The target was a monooxygenase from Chloroflexota, or possibly one domain of it. The site lay mostly on helices and adjoining loops, with a small contribution from a strand.

Target sequence: MSDMLLQLNFKYNVTSAEYEGAVSPLADQFAAVPGLRWKIWMINETESEAGGIYLFEDEASLKALLESELAAGVMAHPALSDFSVKTFAVMDALTVVTRGPVG

Starting nanobody, numbered sequentially like the target: QVQLVESGGGLVQAGGSLRLSCAASGRTSSINAMGWFRQAPGKERDIVAAIIFVFDTTYYADSVKGRFTISRDNAKNTVYLQMNSLKPEDTAVYYCNARTVNLRANKSLDSWGQGTQVTVSS

Structure prediction before any mutation:
């Protein structure tokens, strides 16, 4: 079983306050995603960019999120654009040295 | 392919009302969201309102909350924007948008109407 990281970011075409209000109701849905160990929610107000870093317990769980209605709904929102979806394996040994929250 | 036709724009006095319509045709079963954007001269195109179909939720820009209402009919091929208590600042070209999501490609595609002018006189 190999932990997998998802980096999913995008631009938002609304104010940062409007963005936060729109995504806050989704937090419980993301918390319930199967195989998700944690999500760090990220925002750069200066660049109007937001998204997250997600740790999944395996590749199958990560792919299931990307194929889900939840992902479809996020990508359908017309206020969001320039989606960046990248996946990475965790480099376990190095991550342990720097005390990354994996495993 | 999705084609969009807007109607309902025009000239109205401040405080008045207008109702915009957007009829979608073509591959309408692939649409994941529909909405309205507006663009005033010299400004960027800004979102006004949207319906996200899978969530069955609506979104409104803060500047129009309580004044504008987005809706769709039972056929789900037409969306409406009811605009009440109109202000001169609402003057813009209003564009209908339809968004299709391709999950395999991790991309979204937007279709746009030609736009309909709304002019609110003071």
């Amino acid at each position: 079983m190999s932990d997998m990281l998802l980096q999913l970011n995008f631009k938002y075409n609304v104010t940062s306050a409007e963005y936060e209000g729109a995504v806050s109701p989704l937090a419980d849905q993301f918390a319930a995603v199967p195989g998700l160990r944690w999500k760090i929610w990220m925002i750069n107000e200066t660049e109007s960019e937001a998204g997250g870093i997600y740790l999944f317990e395996d590749e199958a769980s990560l792919k299931a999120l990307l194929e889900s209605e939840l992902a479809a709904g996020v990508m359908a929102h017309p206020a969001l654009s320039d989606f960046s979806v990248k996946t990475f394996a965790v480099m376990d040994a190095l991550t342990v040295v720097t005390r990354g929250p994996v495993g | 392919q999705v084609q969009l036709v807007e109607s309902g724009g025009g000239l109205v006095q401040a405080g008045g009302s207008l109702r915009l319509s957007c009829a979608a045709s073509g591959r309408t079963s692939s649409i994941n969201a529909m909405g309205w954007f507006r663009q005033a001269p010299g400004k960027e195109r800004d979102i006004v309102a949207a319906i996200i179909f899978v969530f069955d939720t609506t979104y409104y820009a803060d500047s129009v909350k309580g004044r504008f209402t987005i809706s769709r009919d039972n056929a789900k091929n037409t969306v409406y924007l009811q605009m009440n208590s109109l202000k001169p600042e609402d003057t813009a070209v209003y564009y209908c948008n339809a968004r299709t999501v391709n999950l395999r490609a991790n991309k979204s595609l937007d279709s746009w109407g030609q736009g309909t002018q709304v002019t609110v006189s003071s």

The nanobody's binding loops (CDRs) and part of its framework gathered around the target's helical Glu69 to Ala76 and the following loop, which included His77 and Pro78. Nothing described here was measured; every structure and every effect on binding was a prediction. Each mutant was made from the best design so far, the parent, and replaced it only by ranking higher.

With p.Tyr59Phe and p.Ser108Asp, the binder's predicted affinity fell. In CDR2, Phe59 kept the tyrosine's contacts with target Val14 and His77. In CDR3, Asp108 only grazed target Met75 and Phe83, much as serine had. A charge beside these nonpolar residues was the likelier liability, although the mutations were not separated.

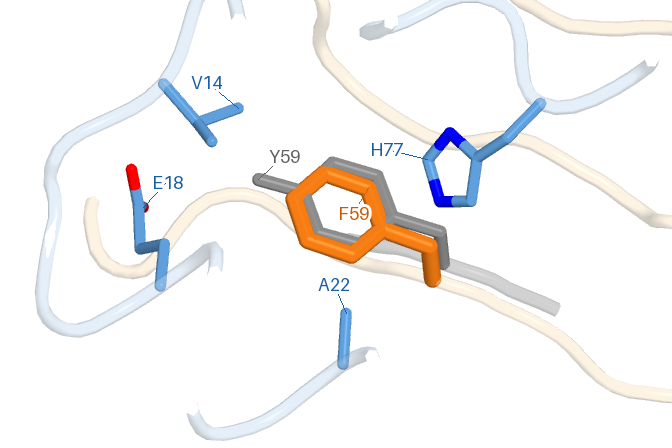
The p.Tyr59Phe site with target Val14, Glu18, Ala22 and His77, showing the old side chain in gray, the new in orange and the target in blue. In every panel, a dashed line is a polar contact in that particular model; a bond that most other predictions lack is treated as absent in the text.

Next to the parent, the mutant with p.Thr100Leu and p.Ser108Thr was predicted to bind better, and it became the parent. Thr108 rested against target Met75 and Phe83, which serine had scarcely reached, while CDR3 position 100 made no lasting contact before or after. Threonine's extra methyl group plausibly helped, though an indirect contribution from Leu100 remained possible.

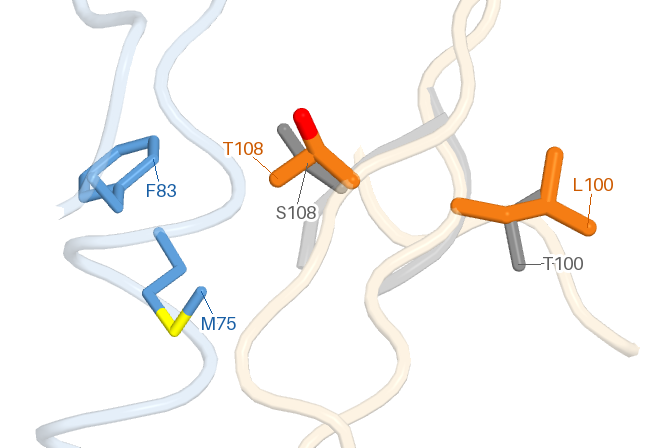
The p.Ser108Thr and p.Thr100Leu sites with target Met75 and Phe83.

Applied to this binder, p.Lys107Ile yielded a far looser complex in the prediction. This CDR3 position lost its glancing contact with target Met75, and binder Thr108 and Arg99 lost packing against Met75 and Pro78, respectively. The loop had probably shifted, at a cost that a new salt bridge from binder Arg104 to target Glu67 did not repay.

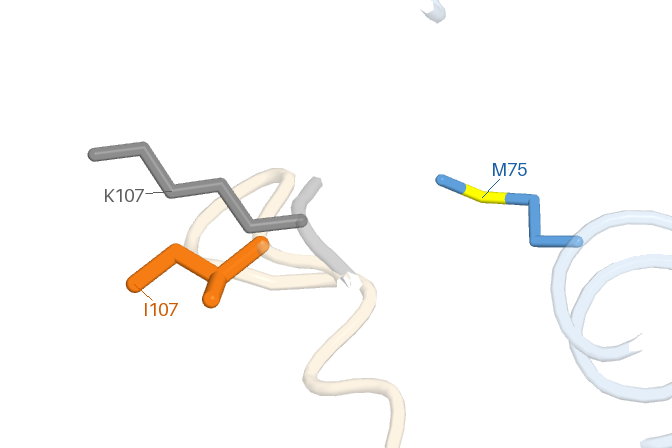
The p.Lys107Ile site with target Met75.

Benchmarked against the parent, the CDR2 mutant with p.Ala50Asn and p.Val54Asn ranked far lower for predicted binding. Asn50 still met target Pro78, but binder Ala33 no longer did. Asn54 traded packing against target Glu69 for a hydrogen bond to its backbone. Stripping water from the polar amides may have cost more than that bond returned.

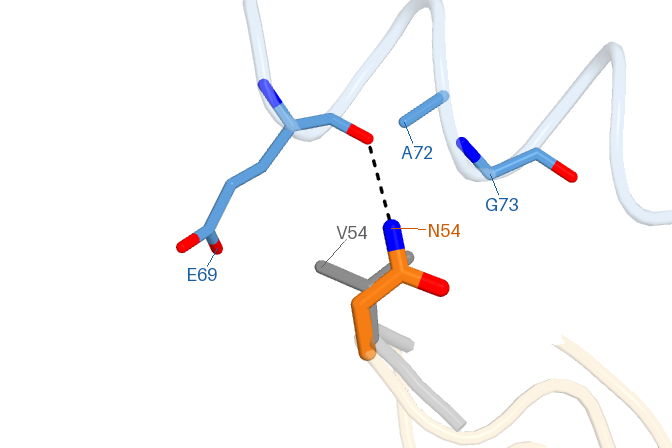
The p.Val54Asn site with target Glu69, Ala72 and Gly73.

What p.Ile52Leu and p.Val101Gly did to predicted binding was weaken it greatly. In the parent, CDR2 Ile52 had lain against target Gly73 and His77, and CDR3 Val101 against Met75 and Ala76. The mutant could not be placed reliably, so the loss of close fit by these β-branched side chains was only an inferred cause.

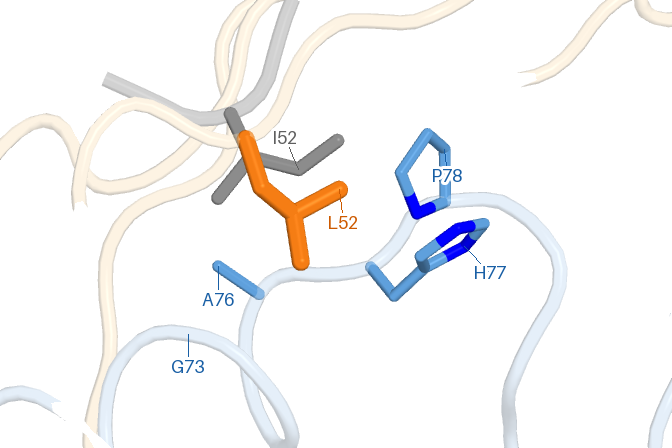
The p.Ile52Leu site with target Gly73, Ala76, His77 and Pro78.

Under p.Ile52Ser and p.Val101Met, modelled binding was far worse, and again no dependable arrangement emerged. Serine offered less nonpolar surface to target Gly73 and His77, while methionine may have been too long for valine's place beside Met75 and Ala76.

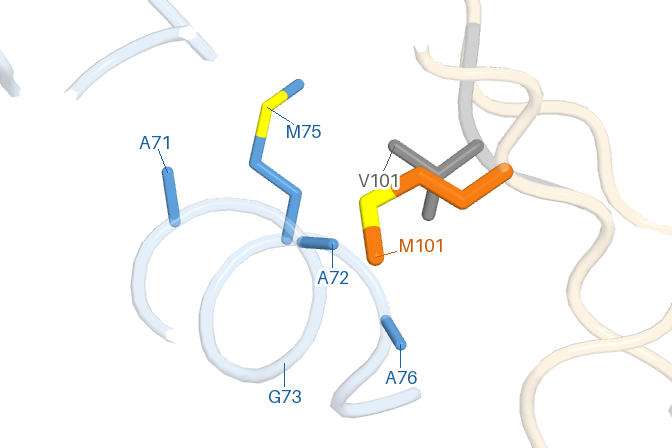
The p.Val101Met site, overlaid on the parent's pose, with target Ala71 to Ala76.

When the binder carried p.Ala33Trp and p.Val54His, its expected affinity fell steeply. CDR1 Ala33 had sat against target Ala76 and Pro78, and binder Val54 against Glu69. A bulky indole in place of a methyl group could have crowded the interface, but the mutant's position was too uncertain to tell.

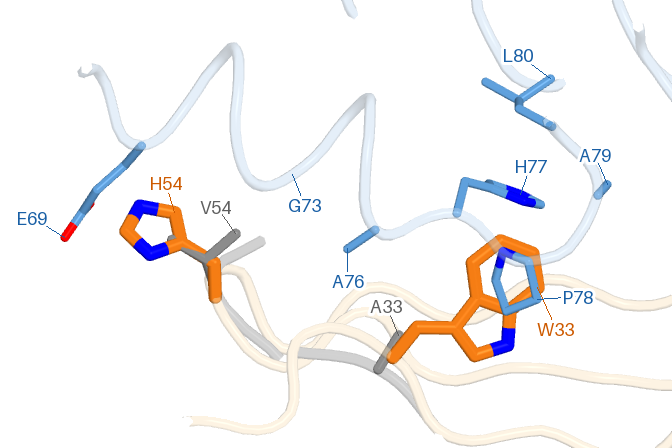
The p.Ala33Trp and p.Val54His sites, overlaid on the parent's pose, with target residues including Glu69, Ala76 and Pro78.

Compared with the parent, the mutant with p.Asn32Val and p.Phe55Thr was predicted to bind worse. In CDR1, Val32 firmed up a marginal contact with target Ala76. In CDR2, however, Phe55 had covered target Leu26, Leu70 and Gly73, whereas threonine merely brushed Glu69 and Gly73. Neighbouring binder Ile52 and Val54 also lost packing, suggesting that the ring had steadied the loop.

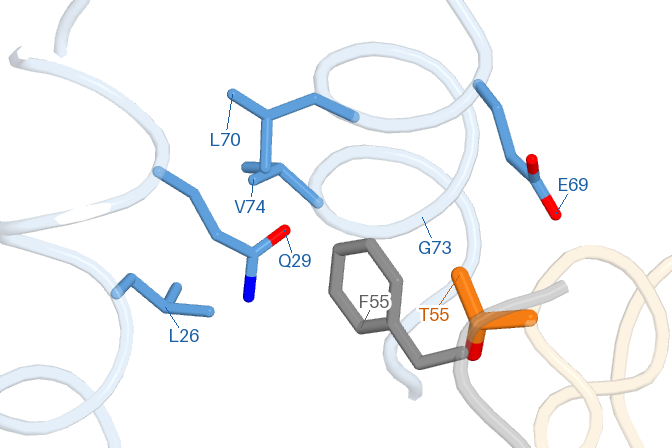
The p.Phe55Thr site with target residues including Leu26, Leu70 and Gly73.

Together, p.Ile52Tyr and p.Thr108Val yielded a much looser predicted binder, with no trustworthy placement. Tyrosine may have overfilled isoleucine's space beside target Gly73 and His77. Valine kept threonine's shape, which had suited target Met75 and Phe83, but lacked its hydroxyl. Either change could have mattered.

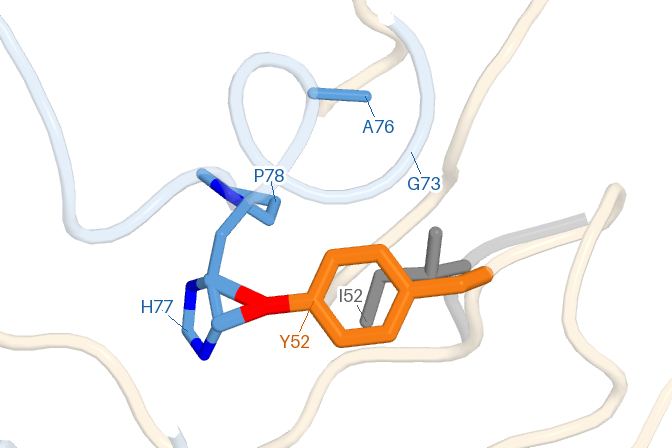
The p.Ile52Tyr site with target Gly73, Ala76, His77 and Pro78.

Set against the parent, the CDR3 mutant with p.Arg99Ser and p.Asn106Ile ranked far lower for computed binding, and its geometry was unresolved. Arg99 had donated hydrogen bonds to the backbone of target Met75, His77 and Leu80, a span that serine could hardly reproduce. The effect of replacing Asn106, beside target Val85, could not be separated.

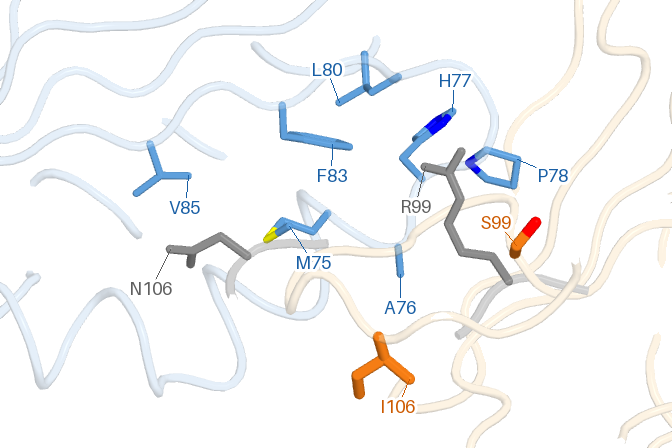
The p.Arg99Ser and p.Asn106Ile sites, overlaid on the parent's pose, with target residues including Met75, His77, Leu80 and Val85.

The predicted effect of p.Tyr59Val was to weaken binding. Valine retained the contact with target His77 but lost that with Val14, suggesting that the ring's reach was needed to bridge them.

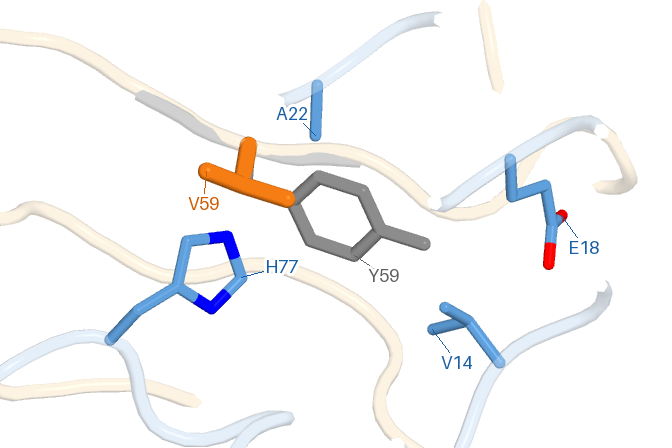
The p.Tyr59Val site with target Val14, Glu18, Ala22 and His77.

Under p.Thr108Asp, computed binding was far worse, and no credible complex was obtained. Threonine had nestled against target Met75 and Phe83, which offered a carboxylate little to replace its surrounding water. This isolated mutation supported the earlier suspicion of Asp108.

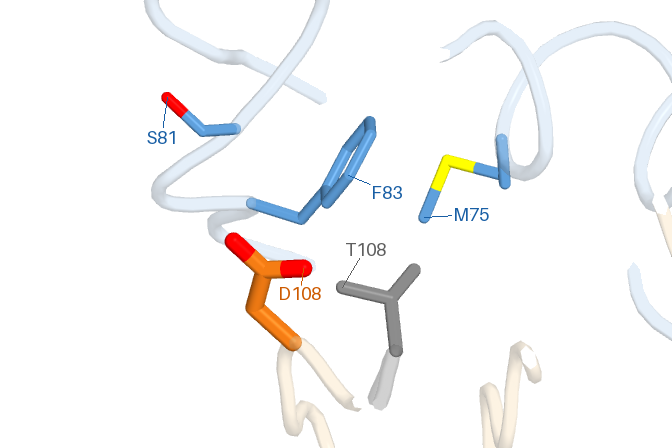
The p.Thr108Asp site with target Met75, Ser81 and Phe83.

Once the binder carried p.Asn106Phe, its predicted affinity rose, and this mutant became the parent. Asparagine had met only target Val85, whereas phenylalanine also reached Leu66 and Met75. The gain probably came from burying more of this hydrophobic patch between helix and strand.

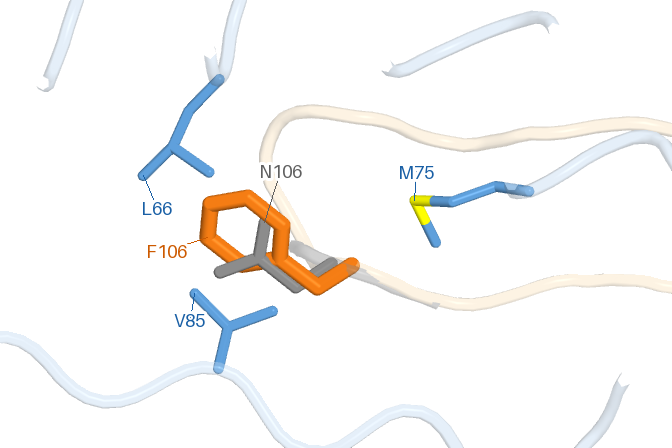
The p.Asn106Phe site with target Leu66, Met75 and Val85.

Next to this parent, the mutant with p.Tyr59Ser and p.Arg99Val was expected to bind far worse. Ser59 hydrogen-bonded to target His77 but gave up the ring's packing against Val14, Ala22 and His77. Val99 still touched target Ala76 and Pro78, yet could make none of arginine's bonds to the backbone. Both losses plausibly contributed.

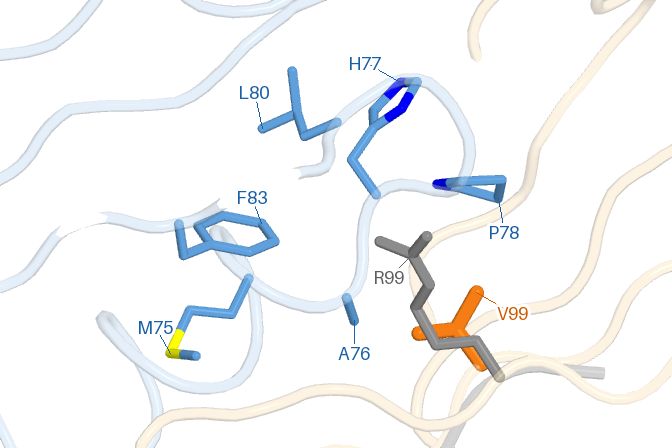
The p.Arg99Val site with target residues including Met75, His77, Pro78 and Leu80.

Applied to the parent, p.Ala33Ser and p.Tyr59Phe yielded a tighter predicted binder, and both were carried forward. Ser33 gave up contact with target Pro78 but hydrogen-bonded to the backbone of Ala76, which binder Ile52 now also touched. Phe59 added target Glu18 to the tyrosine's contacts. Since Phe59 had earlier accompanied a loss, serine was a plausible source of the gain, but neither was tested alone.

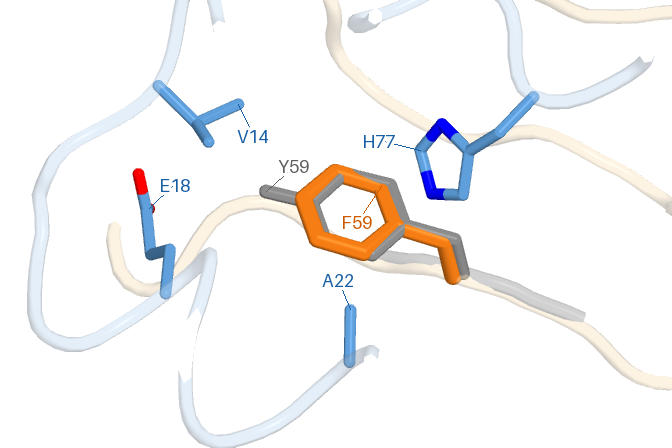
The p.Tyr59Phe site with target Val14, Glu18, Ala22 and His77.

Benchmarked against the new parent, the mutant with p.Phe55Tyr and p.Phe106Asp ranked far lower for predicted binding. Tyr55 gained a hydrogen bond to the backbone of target Leu70 but lost Leu26 and Val74. Asp106 kept target Val85 and lost Leu66. Both put polar groups against hydrophobic surface, a likely mismatch.

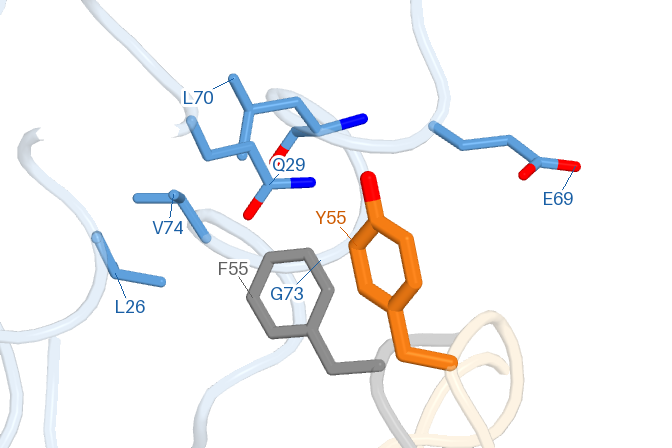
The p.Phe55Tyr site with target residues including Leu26, Leu70 and Val74.

What p.Phe55Val and p.Phe59Leu did to modelled binding was weaken it severely. Of the target residues that the rings had covered, Val55 retained only Gly73 and Leu59 only His77. Hydrophobic character without aromatic breadth was apparently insufficient.

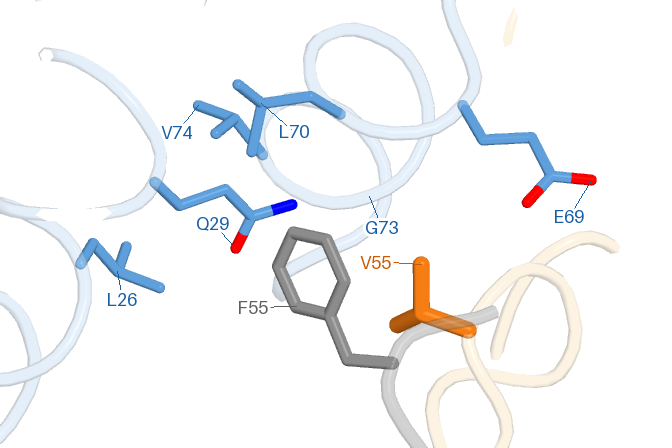
The p.Phe55Val site with target residues including Leu26, Leu70, Gly73 and Val74.

The best design combined p.Ala33Ser, p.Tyr59Phe, p.Thr100Leu, p.Asn106Phe and p.Ser108Thr. It ranked far above the starting nanobody for predicted binding, and its interface was modelled with confidence.

Final sequence: QVQLVESGGGLVQAGGSLRLSCAASGRTSSINSMGWFRQAPGKERDIVAAIIFVFDTTFYADSVKGRFTISRDNAKNTVYLQMNSLKPEDTAVYYCNARLVNLRAFKTLDSWGQGTQVTVSS

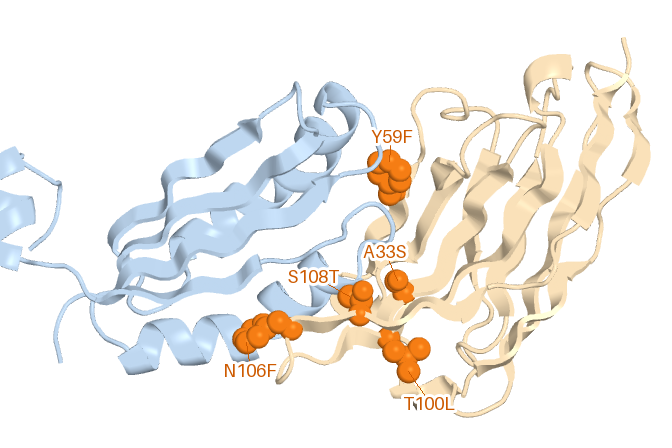
The final complex, with the target pale blue, the binder pale orange and the side chains changed from the start as orange spheres.

Overall, the predictions favored a binder that covered the target's nonpolar patches and hydrogen-bonded to its backbone where helix gave way to loop. Binder Arg99 and the small Ser33 supplied those bonds. Around them, binder Phe55 covered target Leu26, Leu70, Gly73 and Val74; binder Phe59 spanned target Val14, Ala22 and His77; and binder Phe106 bridged target Leu66 and Val85. The binder's compact Ala50, Ile52, Val54, Val101 and Thr108 filled out the fit, and Lys107 was best retained despite its slight contact.

The predictions disfavored aspartate at binder positions 106 and 108, loss of the rings at 55 and 59, shortening of Arg99, bulk at 33, and the replacements tried at 50, 52, 54 and 101, although most of this evidence came from paired mutations. A new hydrogen bond seldom made up for lost nonpolar packing.